# Refining a minibinder against thiopurine S-methyltransferase

The target is thiopurine S-methyltransferase from Gammaproteobacteria.

Target sequence: MDPSFWQERWEAGQIGFHQPEGHPALRRFWTRIDQGSRARVLVPLCGKSPDLHWLAGQGHPVTGCELSPLAVDAFFQEWGHEPVRQGRKWHYDGIEIVVGDFFDYQPSHCFQRFYDRAALIALPASMRSDYLEHLARLTCPGAEGLLITLQYPQERREGPPFSVAEDELMACPYFEFEHLAAQDIDSTFPGLIESGRSLLSEHVYRARRRDRD

Starting binder sequence: EEELTPDEIVRELEREMEELRRKRRRRGGSASDGPLSSEELEELRRIVRRLIERNPSRAAERRVYVLAYQFMADN

Structure prediction before any mutation:
């Protein structure tokens, strides 16, 4: 486990009640995805992420999708606002969260922007192609998003979160990926430390939905 | 033992995660603060394995992974 990674994320989330900071990679690289548009941003498997607040603060309407109604309730409670509920959609101001299984989400519109953090890496390899296919169905041709992954020797630790190799992303038929950054992350798991160095890294990608055929 | 439906799996995992939160509060005194310890992560992994064994369907297994990681990511 990387305590600084988890602590930074957790602390940013708590600060988000008053001053939503967003994940450092989101803050640094979102301008590679979007240059000040008002496009709605899809955030799959959003939990109670403070990144929803950060994206809304940039002027985007935000749609999260989250399976756990307890997590969604916590999101609005920690924000201090009672959501309006219309079926499975819970919303307040510029943020809505669709409560339910992401794979059952089938809106009549497509998204021009998306943000994948803590979503793809939640799934084992056997399920990631189905996830990316579904994300592609929800996004418009040419849609762009930001993807954050982890890399580490998968044999040294069971997921979740899972290691997602760049070769897997480059083989994806639904999205083109451009590597933007990599950062080694401290880990307290002995299996992910070798010769005093962490084997765990965080990677940031720009993703572009391929044109539909 | 009877196979749980995907909705039953979600509810059962949510119950298990609430119990883990309760144990954390008794131990730490402060509500929901700080990252999960290595012991807490291993307990969560055991819960995940147990629930997947009770319903090995792709949909149920997917939901279990998603919920478990979101719990980790939110804490």
């Amino acid at each position: 486990m990387d305590p600084s990674f988890w602590q930074e994320r957790w602390e940013a989330g708590q600060i988000g009640f008053h001053q939503p900071e967003g994940h450092p990679a989101l803050r640094r690289f979102w301008t590679r995805i979007d240059q000040g548009s008002r496009a709605r941003v899809l955030v799959p498997l959003c939990g109670k992420s403070p990144d929803l607040h950060w994206l809304a603060g940039q002027g985007h309407p935000v749609t999260g999708c989250e399976l756990s109604p307890l997590a969604v309730d916590a999101f609005f409670q920690e924000w201090g606002h009672e959501p309006v509920r219309q079926g499975r959609k819970w919303h307040y101001d510029g943020i809505e969260i669709v409560v339910g299984d992401f794979f059952d989400y089938q809106p009549s519109h497509c998204f021009q922007r998306f943000y994948d953090r803590a979503a793809l890496i939640a799934l084992p390899a056997s399920m990631r192609s189905d996830y990316l296919e579904h994300l592609a169905r929800l996004t418009c041709p040419g849609a762009e998003g930001l993807l954050i992954t982890l890399q580490y020797p998968q044999e040294r630790r069971e997921g979740p979160p899972f290691s997602v190799a760049e070769d897997e992303l480059m083989a994806c038929p639904y999205f083109e990926f451009e590597h933007l950054a990599a950062q080694d992350i401290d880990s307290t798991f002995p299996g992910l430390i070798e010769s005093g160095r962490s084997l765990l890294s965080e990677h940031v990608y720009r993703a572009r939905r391929r044109d539909r055929d | 033992e009877e196979e749980l439906t995907p909705d039953e799996i979600v509810r059962e995992l949510e119950r298990e995660m609430e119990e883990l939160r309760r144990k954390r509060r008794r131990r730490g005194g402060s509500a929901s603060d700080g990252p999960l310890s290595s012991e807490e992560l291993e307990e969560l992994r055991r819960i995940v394995r147990r629930l997947i064994e009770r319903n090995p369907s792709r949909a149920a297994e997917r939901r279990v992974y998603v919920l478990a990681y979101q719990f980790m990511a939110d804490n």

All structures and binding changes here are computational predictions, not measurements.

## Variant 1

What do L41E, Y69I and A73Q do to the starting binder, the first template? Binder L41 contacts target F189, Y69 lies against target A118, I121, A122, P160 and P161, and A73 grazes target A118.

Result: The combination is predicted to be neutral, and the template stays. E41 forms a salt bridge with target R157, while Q73 contacts target F17 and A118 and hydrogen-bonds to R117. These gains may offset I69 losing target P160.

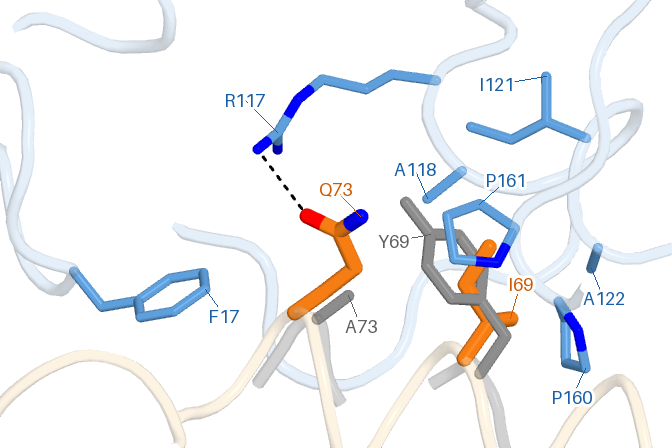
Y69I and A73Q near target F17, R117 and A118, with old side chains gray, new ones orange and target residues blue. In every panel, a dashed line is a polar contact in that particular model; the text follows the consensus of the predictions, so the two can differ.

## Variant 2

How does the binder fare with Y65W and L67Y? Its Y65 rests on target P124, P160 and F162, and its L67 on target L67 and S68.

Result: Predicted affinity falls. W65 keeps the same partners, but Y67 loses target L67 and the binder shifts, suggesting that the added bulk fits poorly.

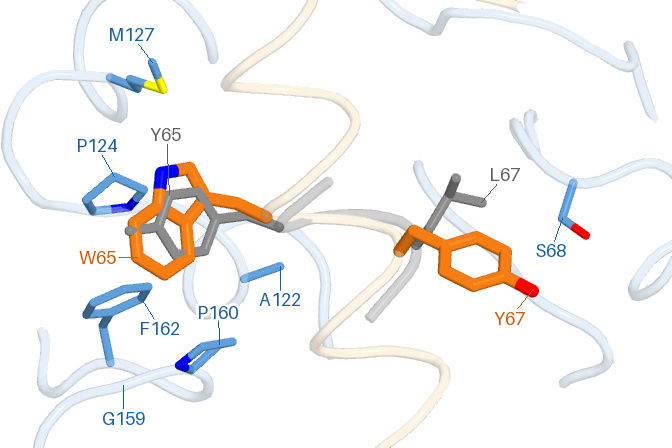
Y65W and L67Y with target S68, P124, P160 and F162.

## Variant 3

What follows from R62N, L67Y and D74H? Binder R62 pairs with target D101 and contacts F103 and M127. Binder L67 meets target L67 and S68, while D74 touches target K48 and hydrogen-bonds to its backbone.

Result: The variant underperforms badly in silico. The model cannot place the binder reliably, so no contacts can explain the loss.

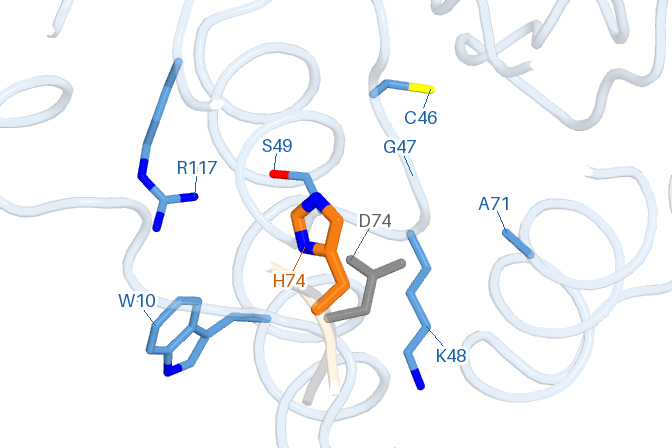
D74H beside target G47, K48 and S49.

## Variant 4

What is the effect of R58Q and Q70M? Binder R58 engages target D130, M127 and the S126 backbone. Binder Q70 hydrogen-bonds to the target backbone at L45, G47 and A118.

Result: The pair is predicted to be deleterious. Both new residues make only glancing contact. Glutamine lacks the charge for a salt bridge and methionine lacks an amide for those backbone bonds, so either could be responsible.

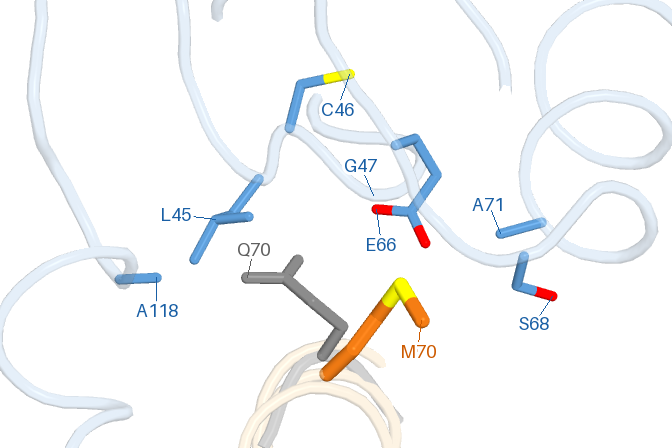
Q70M among target L45, G47, E66 and A118.

## Variant 5

How do E61Q and Y69F compare with the template? Binder E61 leans on target M127, and Y69 occupies the patch formed by target A118, I121, A122, P160 and P161.

Result: This variant outperforms it in silico and becomes the template. F69 keeps the whole patch, while Q61 eases away from target M127 and binder Y65 gains that contact. Shedding a hydroxyl plausibly suits the nonpolar patch, though E61Q may contribute too.

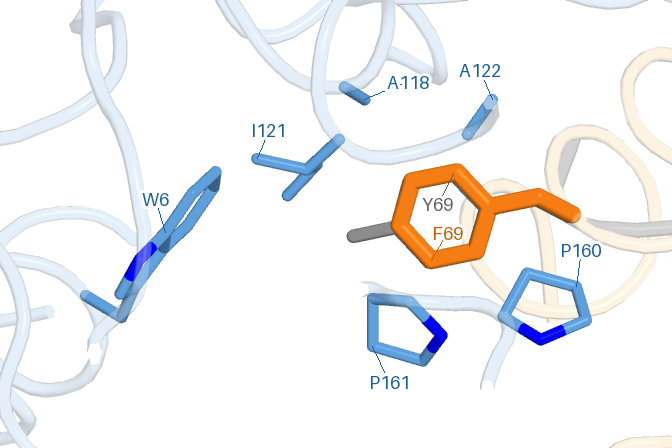
Y69F against target A118, I121, A122, P160 and P161.

## Variant 6

What happens with E42D and R62V? Binder E42 has no stable partner, while R62 lies along target F103 and M127.

Result: The replacements lower predicted affinity. D42 only brushes target R157, V62 contacts target L45 and L123, and the binder shifts. Valine may be too short to reach arginine's partners.

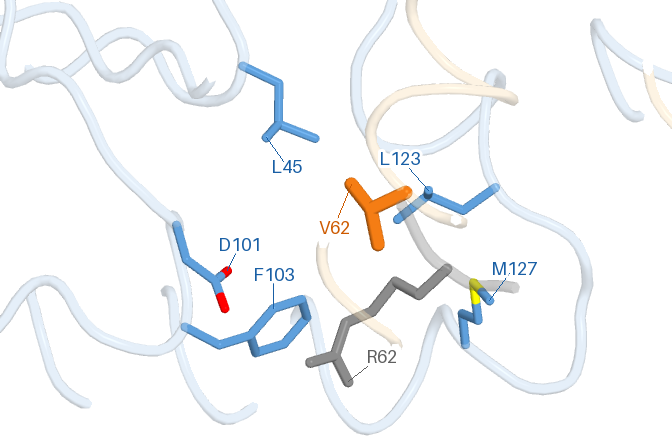
R62V with target L45, F103, L123 and M127.

## Variant 7

How does the interface respond to V66K and F69W? Binder V66 touches target L45, and F69 covers the target patch around A118 and P161.

Result: Predicted affinity falls sharply. K66 gains a salt bridge to target D101 and W69 bonds to the target A118 backbone, but binder Q70 loses its own bond there. Crowding, or the cost of burying lysine's charge, may outweigh the new interactions.

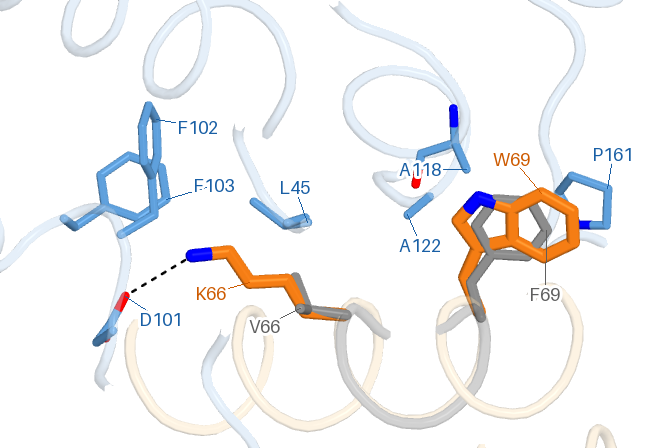
F69W and V66K near target L45, D101 and A118.

## Variant 8

Where do R49Q, F69T and A73Q leave the design? Binder R49 pairs with target E158, F69 spans the nonpolar patch, and A73 sits just beside target A118.

Result: Predicted affinity holds about level, and the template stays. Q49 gives up the salt bridge, and T69 retains only target A118 and A122. As in variant 1, Q73 hydrogen-bonds to target R117, possibly compensating for a smaller residue at 69.

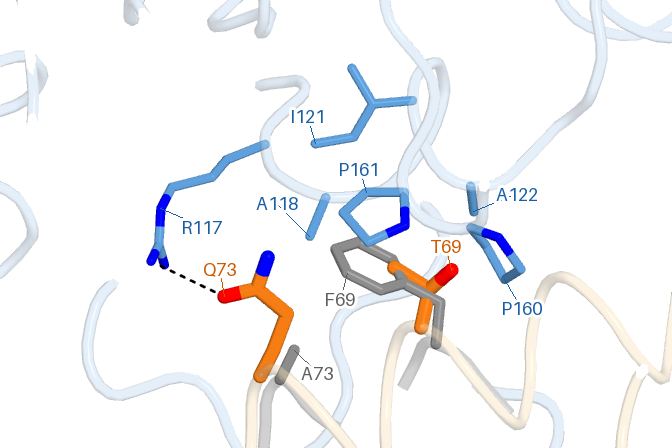
F69T and A73Q with target R117, A118 and A122.

## Variant 9

What comes of R63K, Y65I and D74P? Binder R63 contacts target L67 and bridges to D101 and D104. Binder Y65 lies against target P124, M127, P160 and F162, and D74 holds target K48.

Result: The trio is predicted to be strongly deleterious. K63 loses target D104, I65 keeps only target P124, and P74 makes no lasting contact. Lost aromatic packing is a likely cause, though proline may also disturb the helix end.

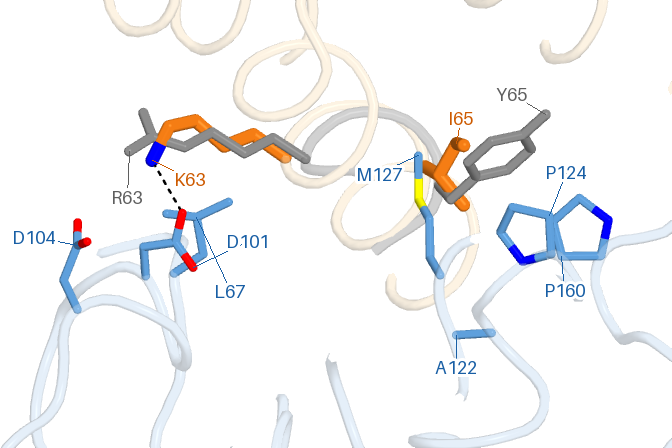
Y65I and R63K near target D101, D104, P124 and P160.

## Variant 10

What do E3L, L41I and R45D change? Binder E3, in a loop, and L41, in helix 2, lack stable partners in this template. Binder R45 bonds to the target P160 backbone and sits near target R157.

Result: Predicted affinity rises, and all three replacements enter the template. I41 nestles against target T188, F189 and P190, and D45 forms a salt bridge with target R157. Binder L36 and E42 also gain contacts. Turning charge repulsion into attraction and adding nonpolar packing probably anchor helix 2, though their shares cannot be separated. L3 has no steady partner.

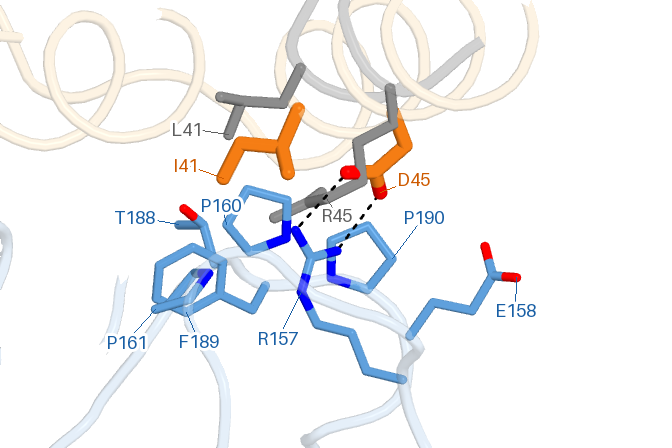
R45D and L41I facing target R157, T188, F189 and P190.

## Variant 11

How do A59K, R63H and D74N perform? Binder A59 makes no stable contact, R63 engages target L67, D101 and D104, and D74 hydrogen-bonds to target H18 and K48.

Result: The set is predicted to be neutral and is not adopted. H63 keeps its packing and hydrogen-bonds to target D101, while K59 takes over the bridge to target D104. Together they may stand in for arginine. N74 makes only faint contact.

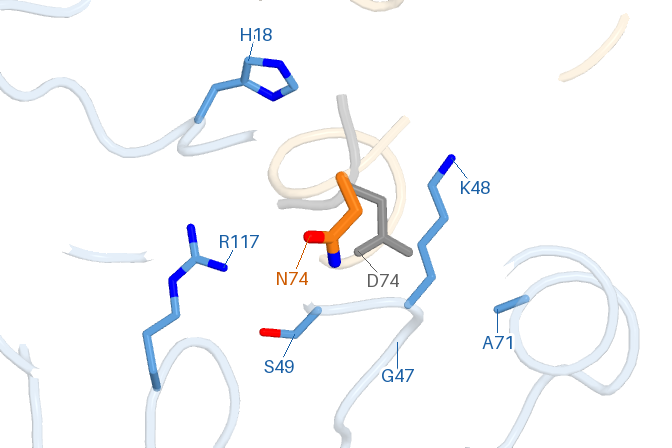
D74N beside target H18, K48 and S49.

## Variant 12

What happens under E42Q, R62H and F69L? Binder E42 touches target P190, and R62 engages target D101, F103 and M127. Binder F69 now reaches target F17 as well as its usual patch.

Result: The variant underperforms in silico. Q42 and H62 keep their partners, with a hydrogen bond replacing the salt bridge to target D101, but L69 loses target F17 and P160. Thinner packing, with no Q73 to compensate, may contribute, as may the loss of binder R62.

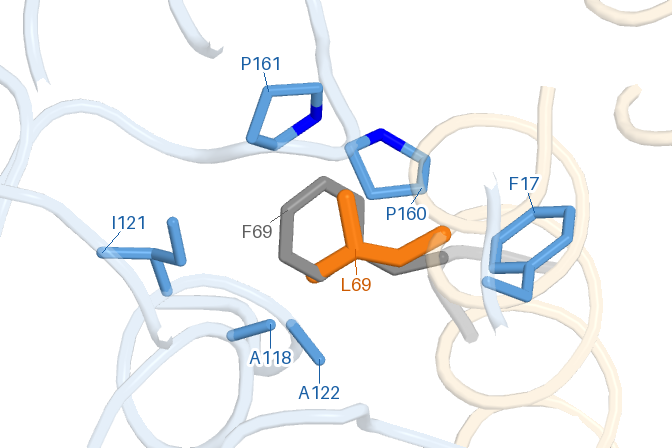
F69L among target F17, A118, I121 and P160.

## Variant 13

How do V48A, R63L and L67Y affect the binder? Its V48 skims target P160, its R63 engages target L67, D101 and D104, and its L67 meets target L67 and S68.

Result: There is a large fall in predicted affinity. A48 has no stable partner, L63 loses both target aspartates, and Y67 hydrogen-bonds to target S68 but leaves target L67. Leucine probably suits the acidic site poorly, and tyrosine again appears to disrupt the contact between leucines.

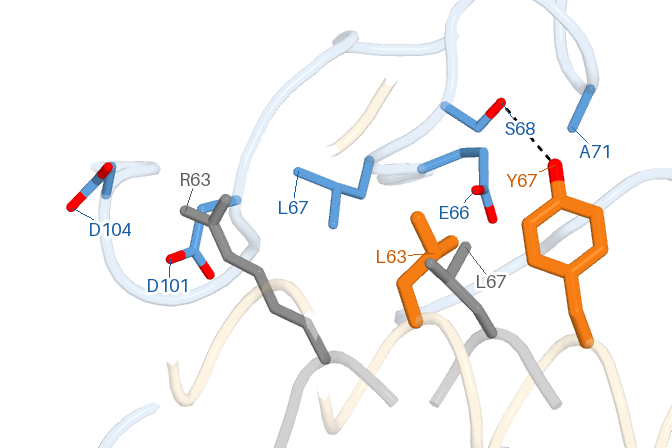
R63L and L67Y with target L67, S68, D101 and D104.

## Variant 14

What do V66I, Q70N and D74N bring? Binder V66 touches target L45, Q70 bonds to the target backbone at L45, G47 and A118, and D74 bonds to target H18 and K48.

Result: The variant roughly matches the template in silico and is not kept. I66 additionally reaches target L123, the shorter N70 bonds only to target L45, and N74 loses its hydrogen bonds. Extra nonpolar contact may balance the polar losses.

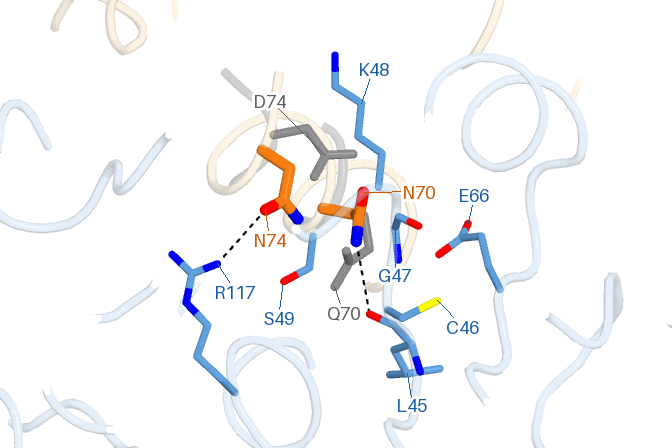
Q70N and D74N near target L45, G47 and K48.

## Variant 15

What is the outcome of Y65A and D74S? Binder Y65 spreads across target P124, M127, P160 and F162, while D74 links to target H18 and K48.

Result: Predicted affinity drops steeply. Both small residues scarcely reach the target. Because variants 11 and 14 tolerate losing the bonds at binder position 74, the missing ring at 65 is the likelier cause.

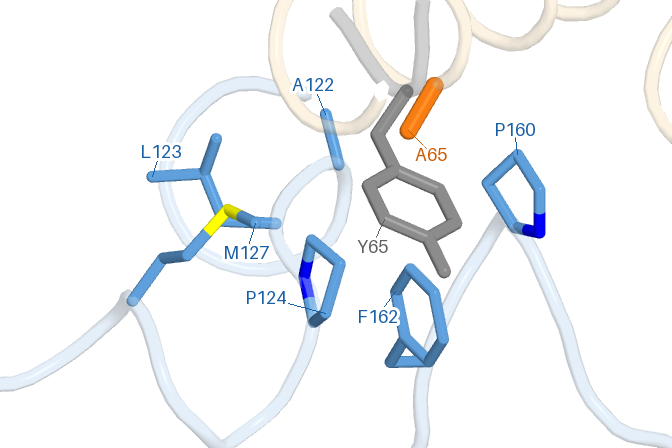
Y65A opposite target P124, M127, P160 and F162.

## Variant 16

How does the design fare with E1Q and D74N? Binder E1, at the chain's start, has no steady partner, and D74 bonds to target H18 and K48.

Result: The pair is predicted to be neutral, leaving the template in place. Q1 remains unengaged, N74 only grazes the target, and binder R63 loses its bridge to target D104. That bridge and the bonds at 74 therefore seem dispensable.

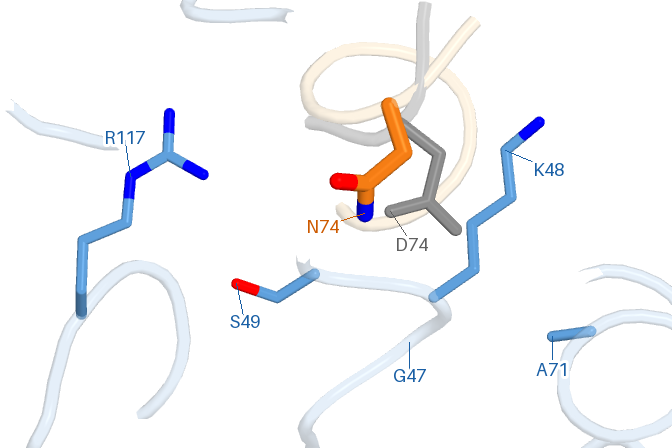
D74N next to target G47, K48, S49 and R117.

## Variant 17

What do E14M and L67W do? Binder E14, in helix 1, hydrogen-bonds to target S68 and touches L70. Binder L67 rests on target L67 and S68.

Result: Together they are predicted to be deleterious. M14 keeps target L70 but loses the hydrogen bond. W67 retains both partners, yet binder R63 and F69 shed contacts. The missing bond or tryptophan's bulk could explain the decline.

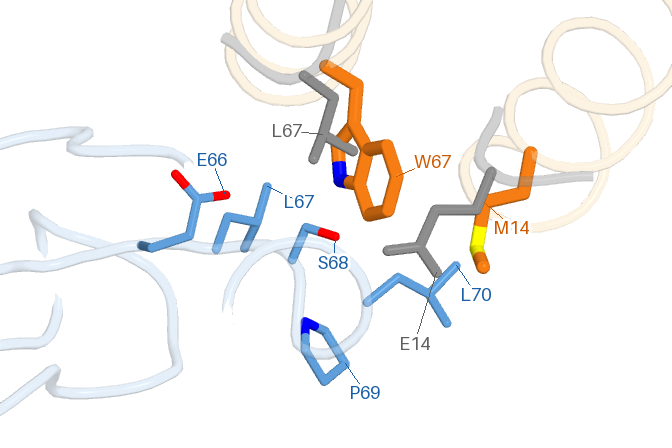
E14M and L67W beside target L67, S68 and L70.

## The best design

Variant 10 is the best overall. It carries E3L, L41I, R45D, E61Q and Y69F, and far outperforms the starting binder in silico.

Final binder sequence: EELLTPDEIVRELEREMEELRRKRRRRGGSASDGPLSSEEIEELDRIVRRLIERNPSRAAQRRVYVLAFQFMADN

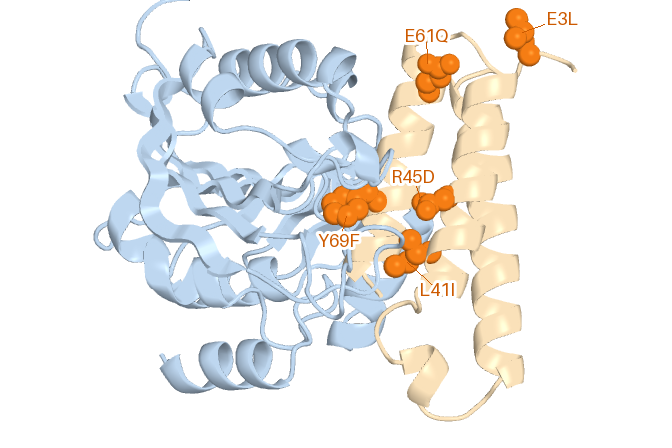
The final complex, with the target pale blue, the binder pale orange and side chains that differ from the start as orange spheres.

## What this target wants

Binder helix 3 carries most of the modelled interface. Because replacements come in groups, the preferences at single positions are inferences.

The predictions favor tyrosine at binder position 65, against target P124, M127, P160 and F162, and phenylalanine at 69, on the target's nonpolar patch around A118. Smaller residues at 69 break even only in variants that also carry Q73. Compact nonpolar side chains suit 66 and 67, which face target L45 and L67 respectively.

Around this core, the predictions favor arginine at binder 62, by target F103 and M127, a residue at 63 that can bond to target D101, and an amide at 70 for the target backbone. On helix 2, they favor isoleucine at 41 against target F189, together with aspartate at 45 opposite target R157. Binder position 74 accepts aspartate or asparagine.

They disfavor designs that remove the ring at 65, put tryptophan at 65 or 69, place a large aromatic at 67, shorten 62, charge 66, or make 63 or 70 nonpolar. A new hydrogen bond or salt bridge does not by itself ensure higher predicted affinity.